# Mutating a nanobody against ribosomal protein uL22

The target is large ribosomal subunit protein uL22: MEAKTAQAVAKYVRTSPRKVRQVIDLIRGKSVADAFAILKFTPVKSAADVAKVLKSAVANAEHNYEMNTADLYVQTCFVDQGPSMKRISPRAQGRADVIKKRMSHITVIVAEKPAKPAAAKKDPKAAAAKADANAGTKEG

The starting binder is a 115-residue nanobody: QVQLQESGGGLVQAGGSLRLSCAVSGISVSRLNNYWYRQAPGKQRELVAIIDRGGLTAYADSAKGRFTISRDNTKNTVYLQMDNLKPEDTAVYYCNADRGYDDYWGQGTQVTVSS

Residues are numbered sequentially along each chain, without an antibody numbering scheme. Nothing here is measured: all structures and effects on binding are computed predictions.

The site is a helical surface with adjoining loops. Target Leu26, Ala37, Ile38 and Phe41 form a hydrophobic patch, extended by Pro43 and Val44 and bordered by polar Gln22, Asp25, Lys30, Asp34 and Lys40. The nanobody covers it with its three CDR loops and part of its framework. Each step is compared with the parent, the best design so far.

## Step 1: T57L

Binder Thr57, in CDR2, only grazes target Pro43. The leucine variant ranks lower, and the parent stays. No reliable pose emerges, and so marginal a contact does not explain the loss.

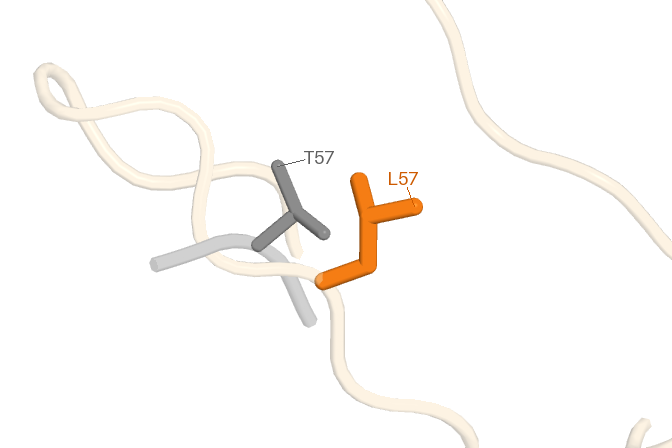
T57L with no target residue close enough to draw; in close-ups, old side chains are gray, new ones orange and target residues blue. Only one of the repeated predictions is pictured each time, with dashes for its possible hydrogen bonds; the description keeps to bonds found in a majority of the models.

## Step 2: A58F

Binder Ala58, in CDR2, rests against target Phe41. With phenylalanine here, predicted binding is much weaker, and the mutation is dropped. The variant's placement is uncertain, but a space that suits a methyl group probably cannot hold a ring.

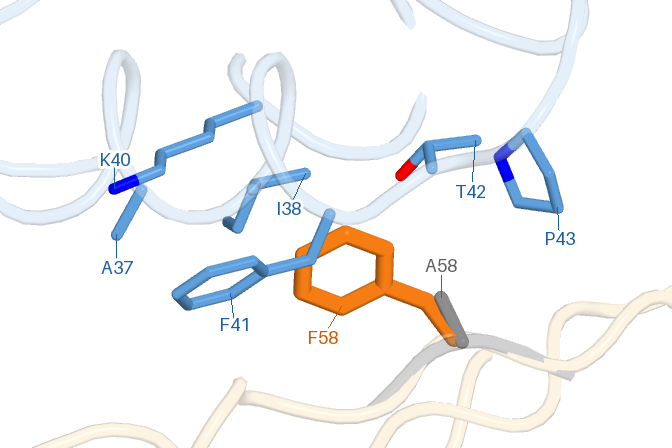
A58F overlaid on the parent's pose, near target Ile38, Phe41 and Pro43.

## Step 3: I50T

Binder Ile50, in CDR2, packs against target Ile38. Threonine underperforms badly in silico, with no dependable pose, and is discarded. It keeps isoleucine's branching but is smaller and polar, so it likely covers the hydrophobic patch poorly.

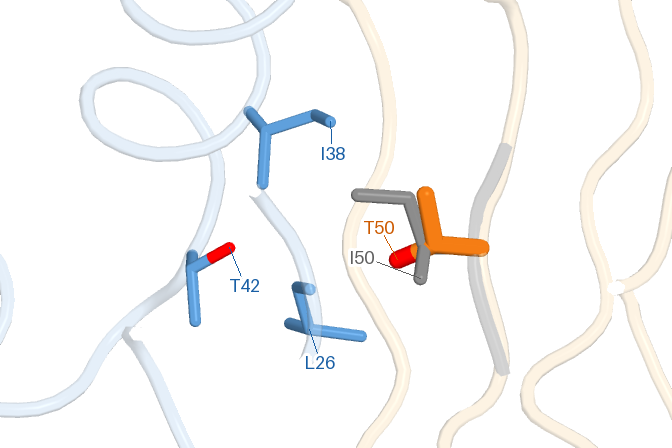
I50T overlaid on the parent's pose, with target Leu26, Ile38 and Thr42.

## Step 4: G100L

Binder Gly100, in CDR3, brushes target Asp25 and Arg28. The leucine variant ranks about level, so glycine remains. Leu100 only skims Arg28, suggesting that this charged rim has room for a hydrophobic side chain but offers it little to bury.

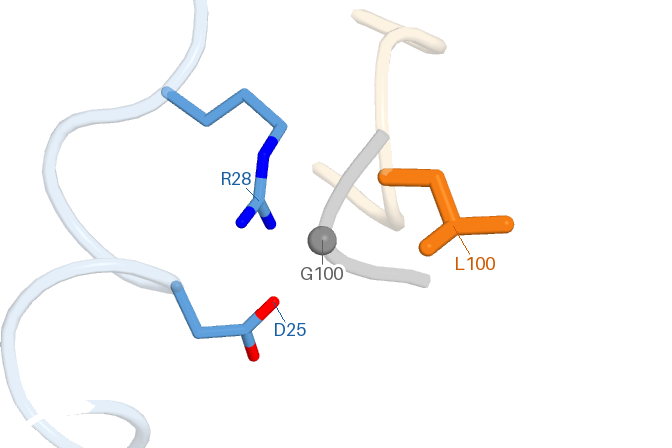
G100L beside target Asp25 and Arg28.

## Step 5: Y59V

Binder Tyr59, in CDR2, makes only glancing contact with target Phe41. Valine gives a far poorer predicted binder with no settled pose, and is rejected. The contacts do not account for this; the tyrosine may support the nanobody's own structure.

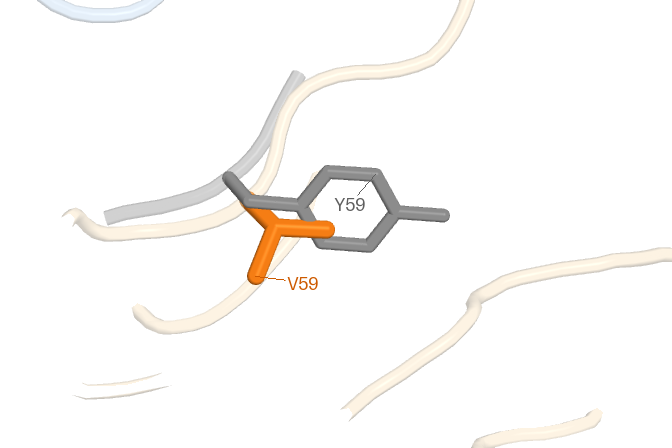
Y59V overlaid on the parent's pose, with no target residue close enough to draw.

## Step 6: N33K

Binder Asn33, in CDR1, hydrogen-bonds to target Asp25 and packs against Leu26. The lysine variant ranks far lower and is set aside. It cannot be placed reliably. Although lysine could in principle pair with Asp25, it may be too long for this spot, with its charge too near Leu26.

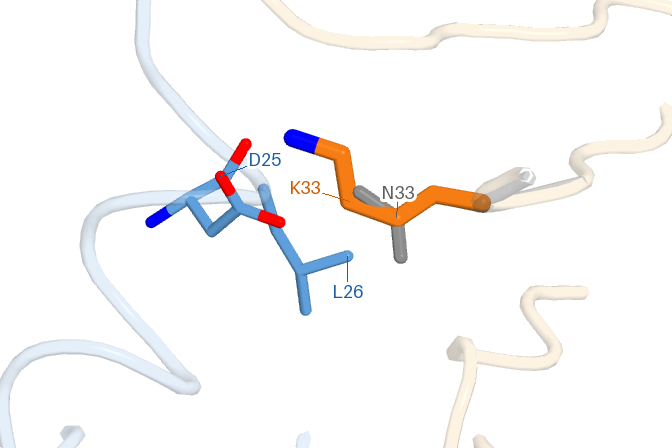
N33K overlaid on the parent's pose, with target Asp25 and Leu26.

## Step 7: T57L + A58G + D102N

Binder Thr57 grazes target Pro43, Ala58 sits against Phe41, and Asp102 in CDR3 has no lasting target contact. The triple mutant outperforms the parent in silico and replaces it.

Leu57 still only brushes Pro43, Gly58 lightly touches Phe41 and Pro43, and Asn102 makes no stable contact. Neighboring binder Leu56 gains packing against target Thr42. Removing the methyl at 58 may let CDR2 settle closer, but no single mutation can take the credit. T57L, unfavorable alone, is carried forward with the others.

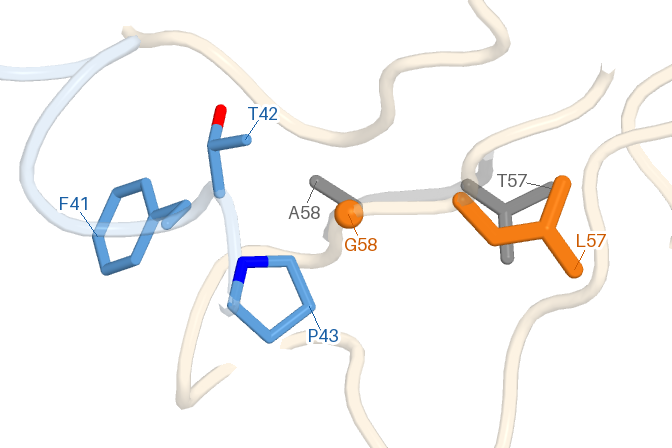
T57L and A58G near target Phe41, Thr42 and Pro43.

## Step 8: D103Q

Binder Asp103, in CDR3, forms a salt bridge with target Lys30. Glutamine is predicted to stabilize the complex and is kept.

Gln103 hydrogen-bonds to Lys30, packs against it and also bonds to the backbone of target Gly29. Binder Asn96 regains a hydrogen bond to Lys30 seen in the starting design, and binder Tyr101 now packs against target Arg28, while binder Asn33 loses its bond to Asp25. The longer, neutral amide seems to fit this loop better than a short carboxylate, since it can both donate and accept hydrogen bonds.

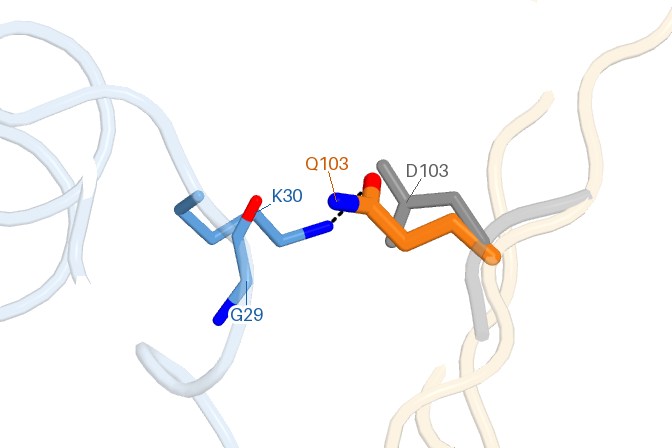
D103Q with target Gly29 and Lys30, the old binder overlaid on the new pose.

## Step 9: Y35Q + R53K + L57F

Binder Tyr35, in CDR1, hydrogen-bonds to the backbone of target Leu26 and packs against Leu26, Lys30 and Ile38. Binder Arg53, in CDR2, pairs with target Asp25, and Leu57 skims Pro43. Predicted binding is far weaker, and none of these mutations is retained. No trustworthy pose results. Losing the well-connected tyrosine ring is a plausible cause, though the effects cannot be separated.

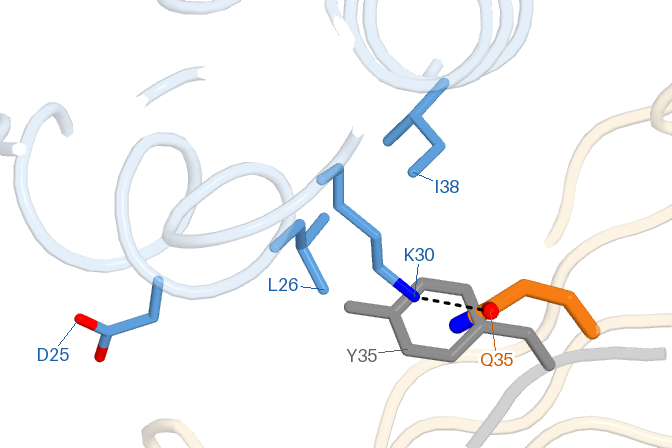
Y35Q among target Asp25, Leu26, Lys30 and Ile38.

## Step 10: R53I + G58N + D98L

Binder Arg53 forms a salt bridge with target Asp25, and Asp98 in CDR3 forms another with Lys30. Binder Gly58 lies lightly against Phe41 and Pro43. The combination ranks much lower, without a reliable pose, and the parent stands. Leaving Asp25 without its arginine or crowding position 58 could be responsible, but no mutation is isolated.

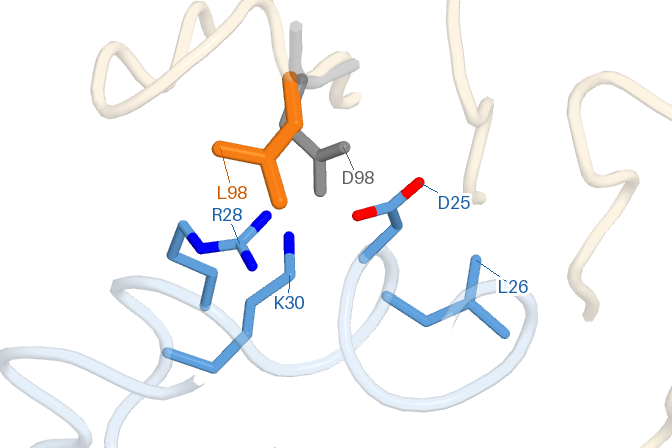
D98L overlaid on the parent's pose, near target Asp25, Arg28 and Lys30.

## Step 11: G58Y

Binder Gly58 has only slight contact with target Phe41 and Pro43. Tyrosine is predicted to destabilize the complex severely, so glycine stays.

Tyr58 packs against target Thr42 and Pro43, but the nanobody shifts. Binder Asn33 recovers a hydrogen bond to Asp25, while Leu56 loses its packing against target Gln22, Thr42 and Val44. The ring appears to gain contacts by displacing more useful ones, consistent with the crowding suspected for phenylalanine.

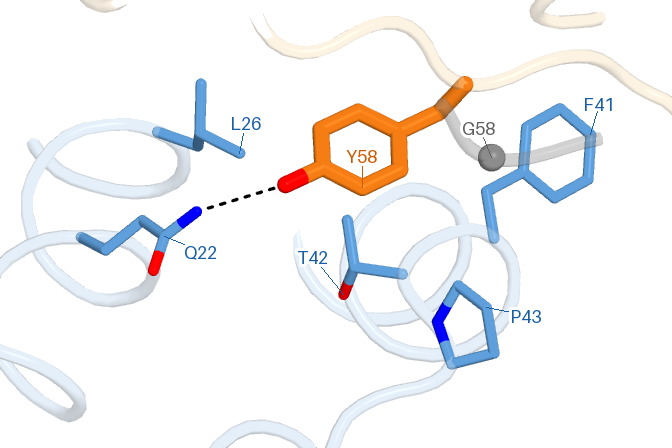
G58Y near target Phe41, Thr42 and Pro43.

## Step 12: D98S

Binder Asp98 is salt-bridged to target Lys30. The serine variant is a better predicted binder and becomes the parent.

Ser98 merely brushes target Asp25, and the gains lie elsewhere. Binder Asn33 hydrogen-bonds to the Asp25 backbone, and Tyr101 bonds to target Arg28 and to the backbone of Cys77 in a nearby strand. A small neutral residue may let CDR3 settle differently, and it removes a negative charge near Asp25. Lys30 still has binder Asn96 and Gln103 as partners.

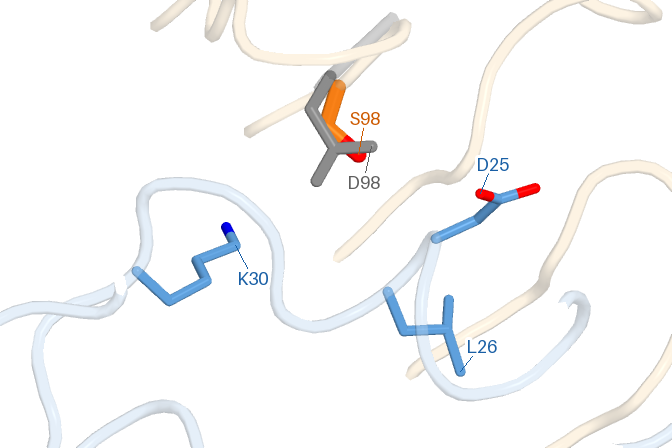
D98S near target Asp25, Leu26 and Lys30.

## Step 13: I50L

Binder Ile50 lies against target Ile38. Leucine leaves predicted binding essentially unchanged and is not adopted. It packs against the same residue. Taken with the threonine result, this suggests that nonpolar bulk matters more here than the position of the branch.

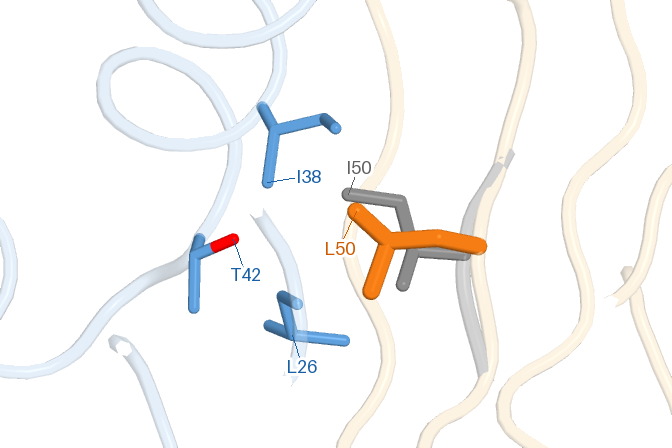
I50L with target Leu26, Ile38 and Thr42.

## Step 14: N33G + L56F + Y59V

Binder Asn33 bonds to the backbone of target Asp25 and packs against Leu26. Binder Leu56, in CDR2, covers target Thr42, Pro43 and Val44, and Tyr59 grazes Phe41. This variant greatly underperforms in silico and is dropped. Its pose is unresolved. Y59V was already damaging alone in an earlier parent, so little can be concluded about the other mutations.

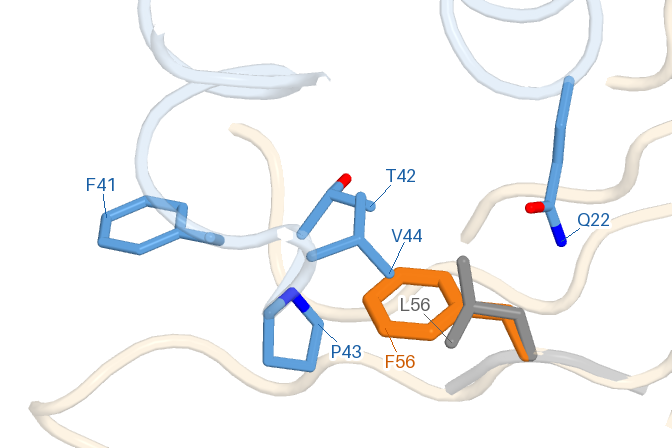
L56F overlaid on the parent's pose, near target Gln22, Thr42, Pro43 and Val44.

## Step 15: N33T

Binder Asn33 again starts with its bond to the target Asp25 backbone and its packing against Leu26. Threonine ranks far lower, and asparagine is retained.

Thr33 still contacts Leu26 but lacks the hydrogen bond, and binder Tyr35 loses its packing against Leu26. Since neither long lysine nor short, branched threonine substitutes well, the position seems to depend on asparagine's shape as well as its polarity.

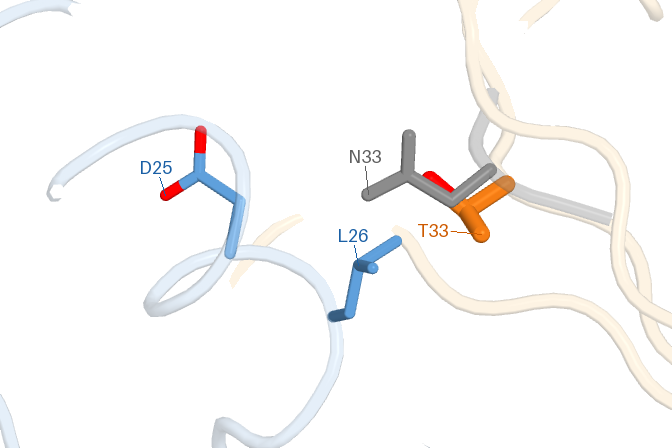
N33T beside target Asp25 and Leu26.

## Step 16: N96Y

Binder Asn96, at the base of CDR3, hydrogen-bonds to target Lys30. Tyrosine makes a much poorer predicted binder and is discarded. No convincing pose is found. The ring probably crowds Lys30 while removing the compact amide that accepts its hydrogen bond.

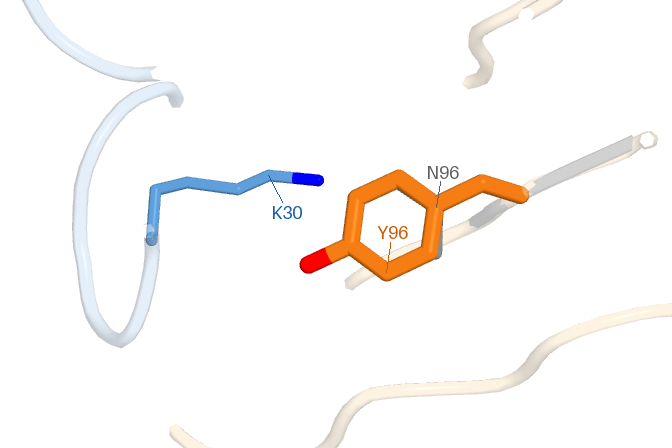
N96Y overlaid on the parent's pose, beside target Lys30.

## Step 17: Y35I + L56F + Y101A

Binder Tyr35 bonds to the target Leu26 backbone and packs against Leu26, Lys30 and Ile38, while Leu56 covers Thr42 through Val44. Binder Tyr101 packs against target Arg28 and Thr76 and bonds to Arg28 and the Cys77 backbone. Predicted binding is much weaker, and the parent holds. The variant has no dependable pose. Both tyrosine replacements remove a ring and a hydroxyl, which is likely costly, but the blame cannot be apportioned.

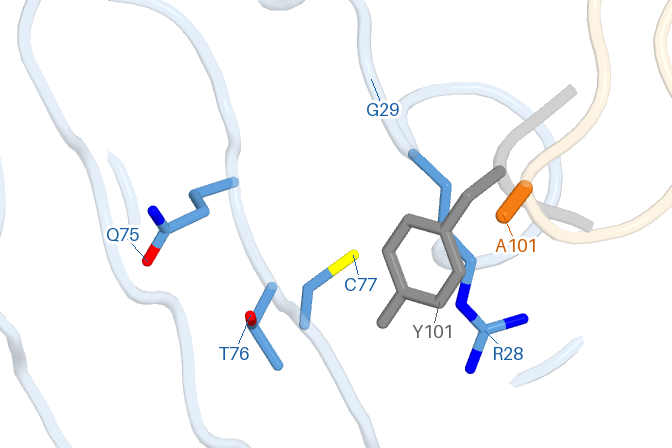
Y101A overlaid on the parent's pose, near target Arg28, Thr76 and Cys77.

## Step 18: L56F

Binder Leu56 packs along target Thr42, Pro43 and Val44. On its own, phenylalanine ranks far lower and is not kept.

Phe56 contacts target Gln22 and Val44 but leaves Thr42 and Pro43, while binder Asp52 gains packing against target Leu26. The flat ring apparently follows this loop less well than leucine does. L56F may therefore have contributed to the losses in steps 14 and 17.

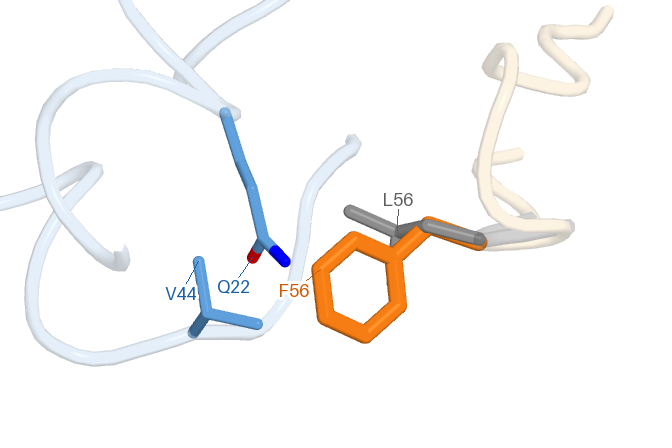
L56F with target Gln22 and Val44, the old binder overlaid on the new pose.

## What the predictions favor

The best design comes from step 12 and carries T57L + A58G + D98S + D102N + D103Q. It ranks far above the starting nanobody, with a confidently modelled interface.

Its sequence is: QVQLQESGGGLVQAGGSLRLSCAVSGISVSRLNNYWYRQAPGKQRELVAIIDRGGLLGYADSAKGRFTISRDNTKNTVYLQMDNLKPEDTAVYYCNASRGYNQYWGQGTQVTVSS

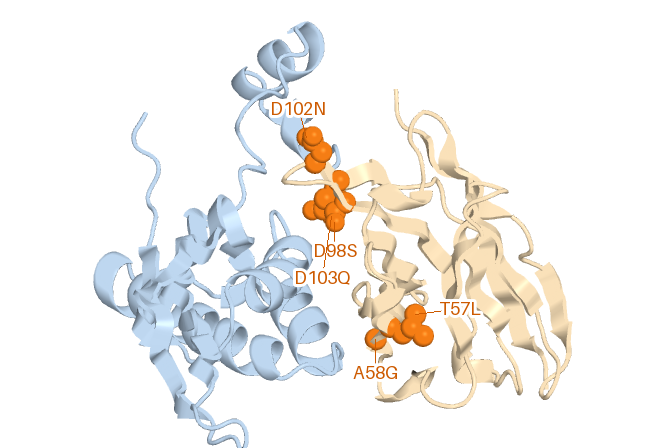
The final complex, with the target pale blue, the binder pale orange and side chains that differ from the start as orange spheres.

Over the hydrophobic patch, the predictions favor aliphatic side chains: isoleucine or leucine at binder position 50 against target Ile38, and leucine at 56 along Thr42 to Val44. Position 58 does best when very small. Framework Leu47 and Ala60 complete this surface, though neither is tested.

Around target Lys30, neutral hydrogen-bond partners are favored, namely binder Asn96 and Gln103, with a small serine at 98. Binder Asn33 suits target Asp25 and Leu26. Binder Tyr35 and Tyr101 combine ring packing with hydrogen bonds to the target backbone, although they are only mutated in combinations. The final model also pairs binder Arg53 with Asp25, Arg45 with Asp34, Asp52 with Gln22, and Tyr37 with Lys30 and Asp34.

The predictions argue against aromatic rings at binder positions 56, 58 and 96, threonine at 50, lysine or threonine at 33, and valine in place of Tyr59. They also caution against keeping a salt bridge for its own sake: replacing either aspartate paired with target Lys30 gives stronger predicted binding.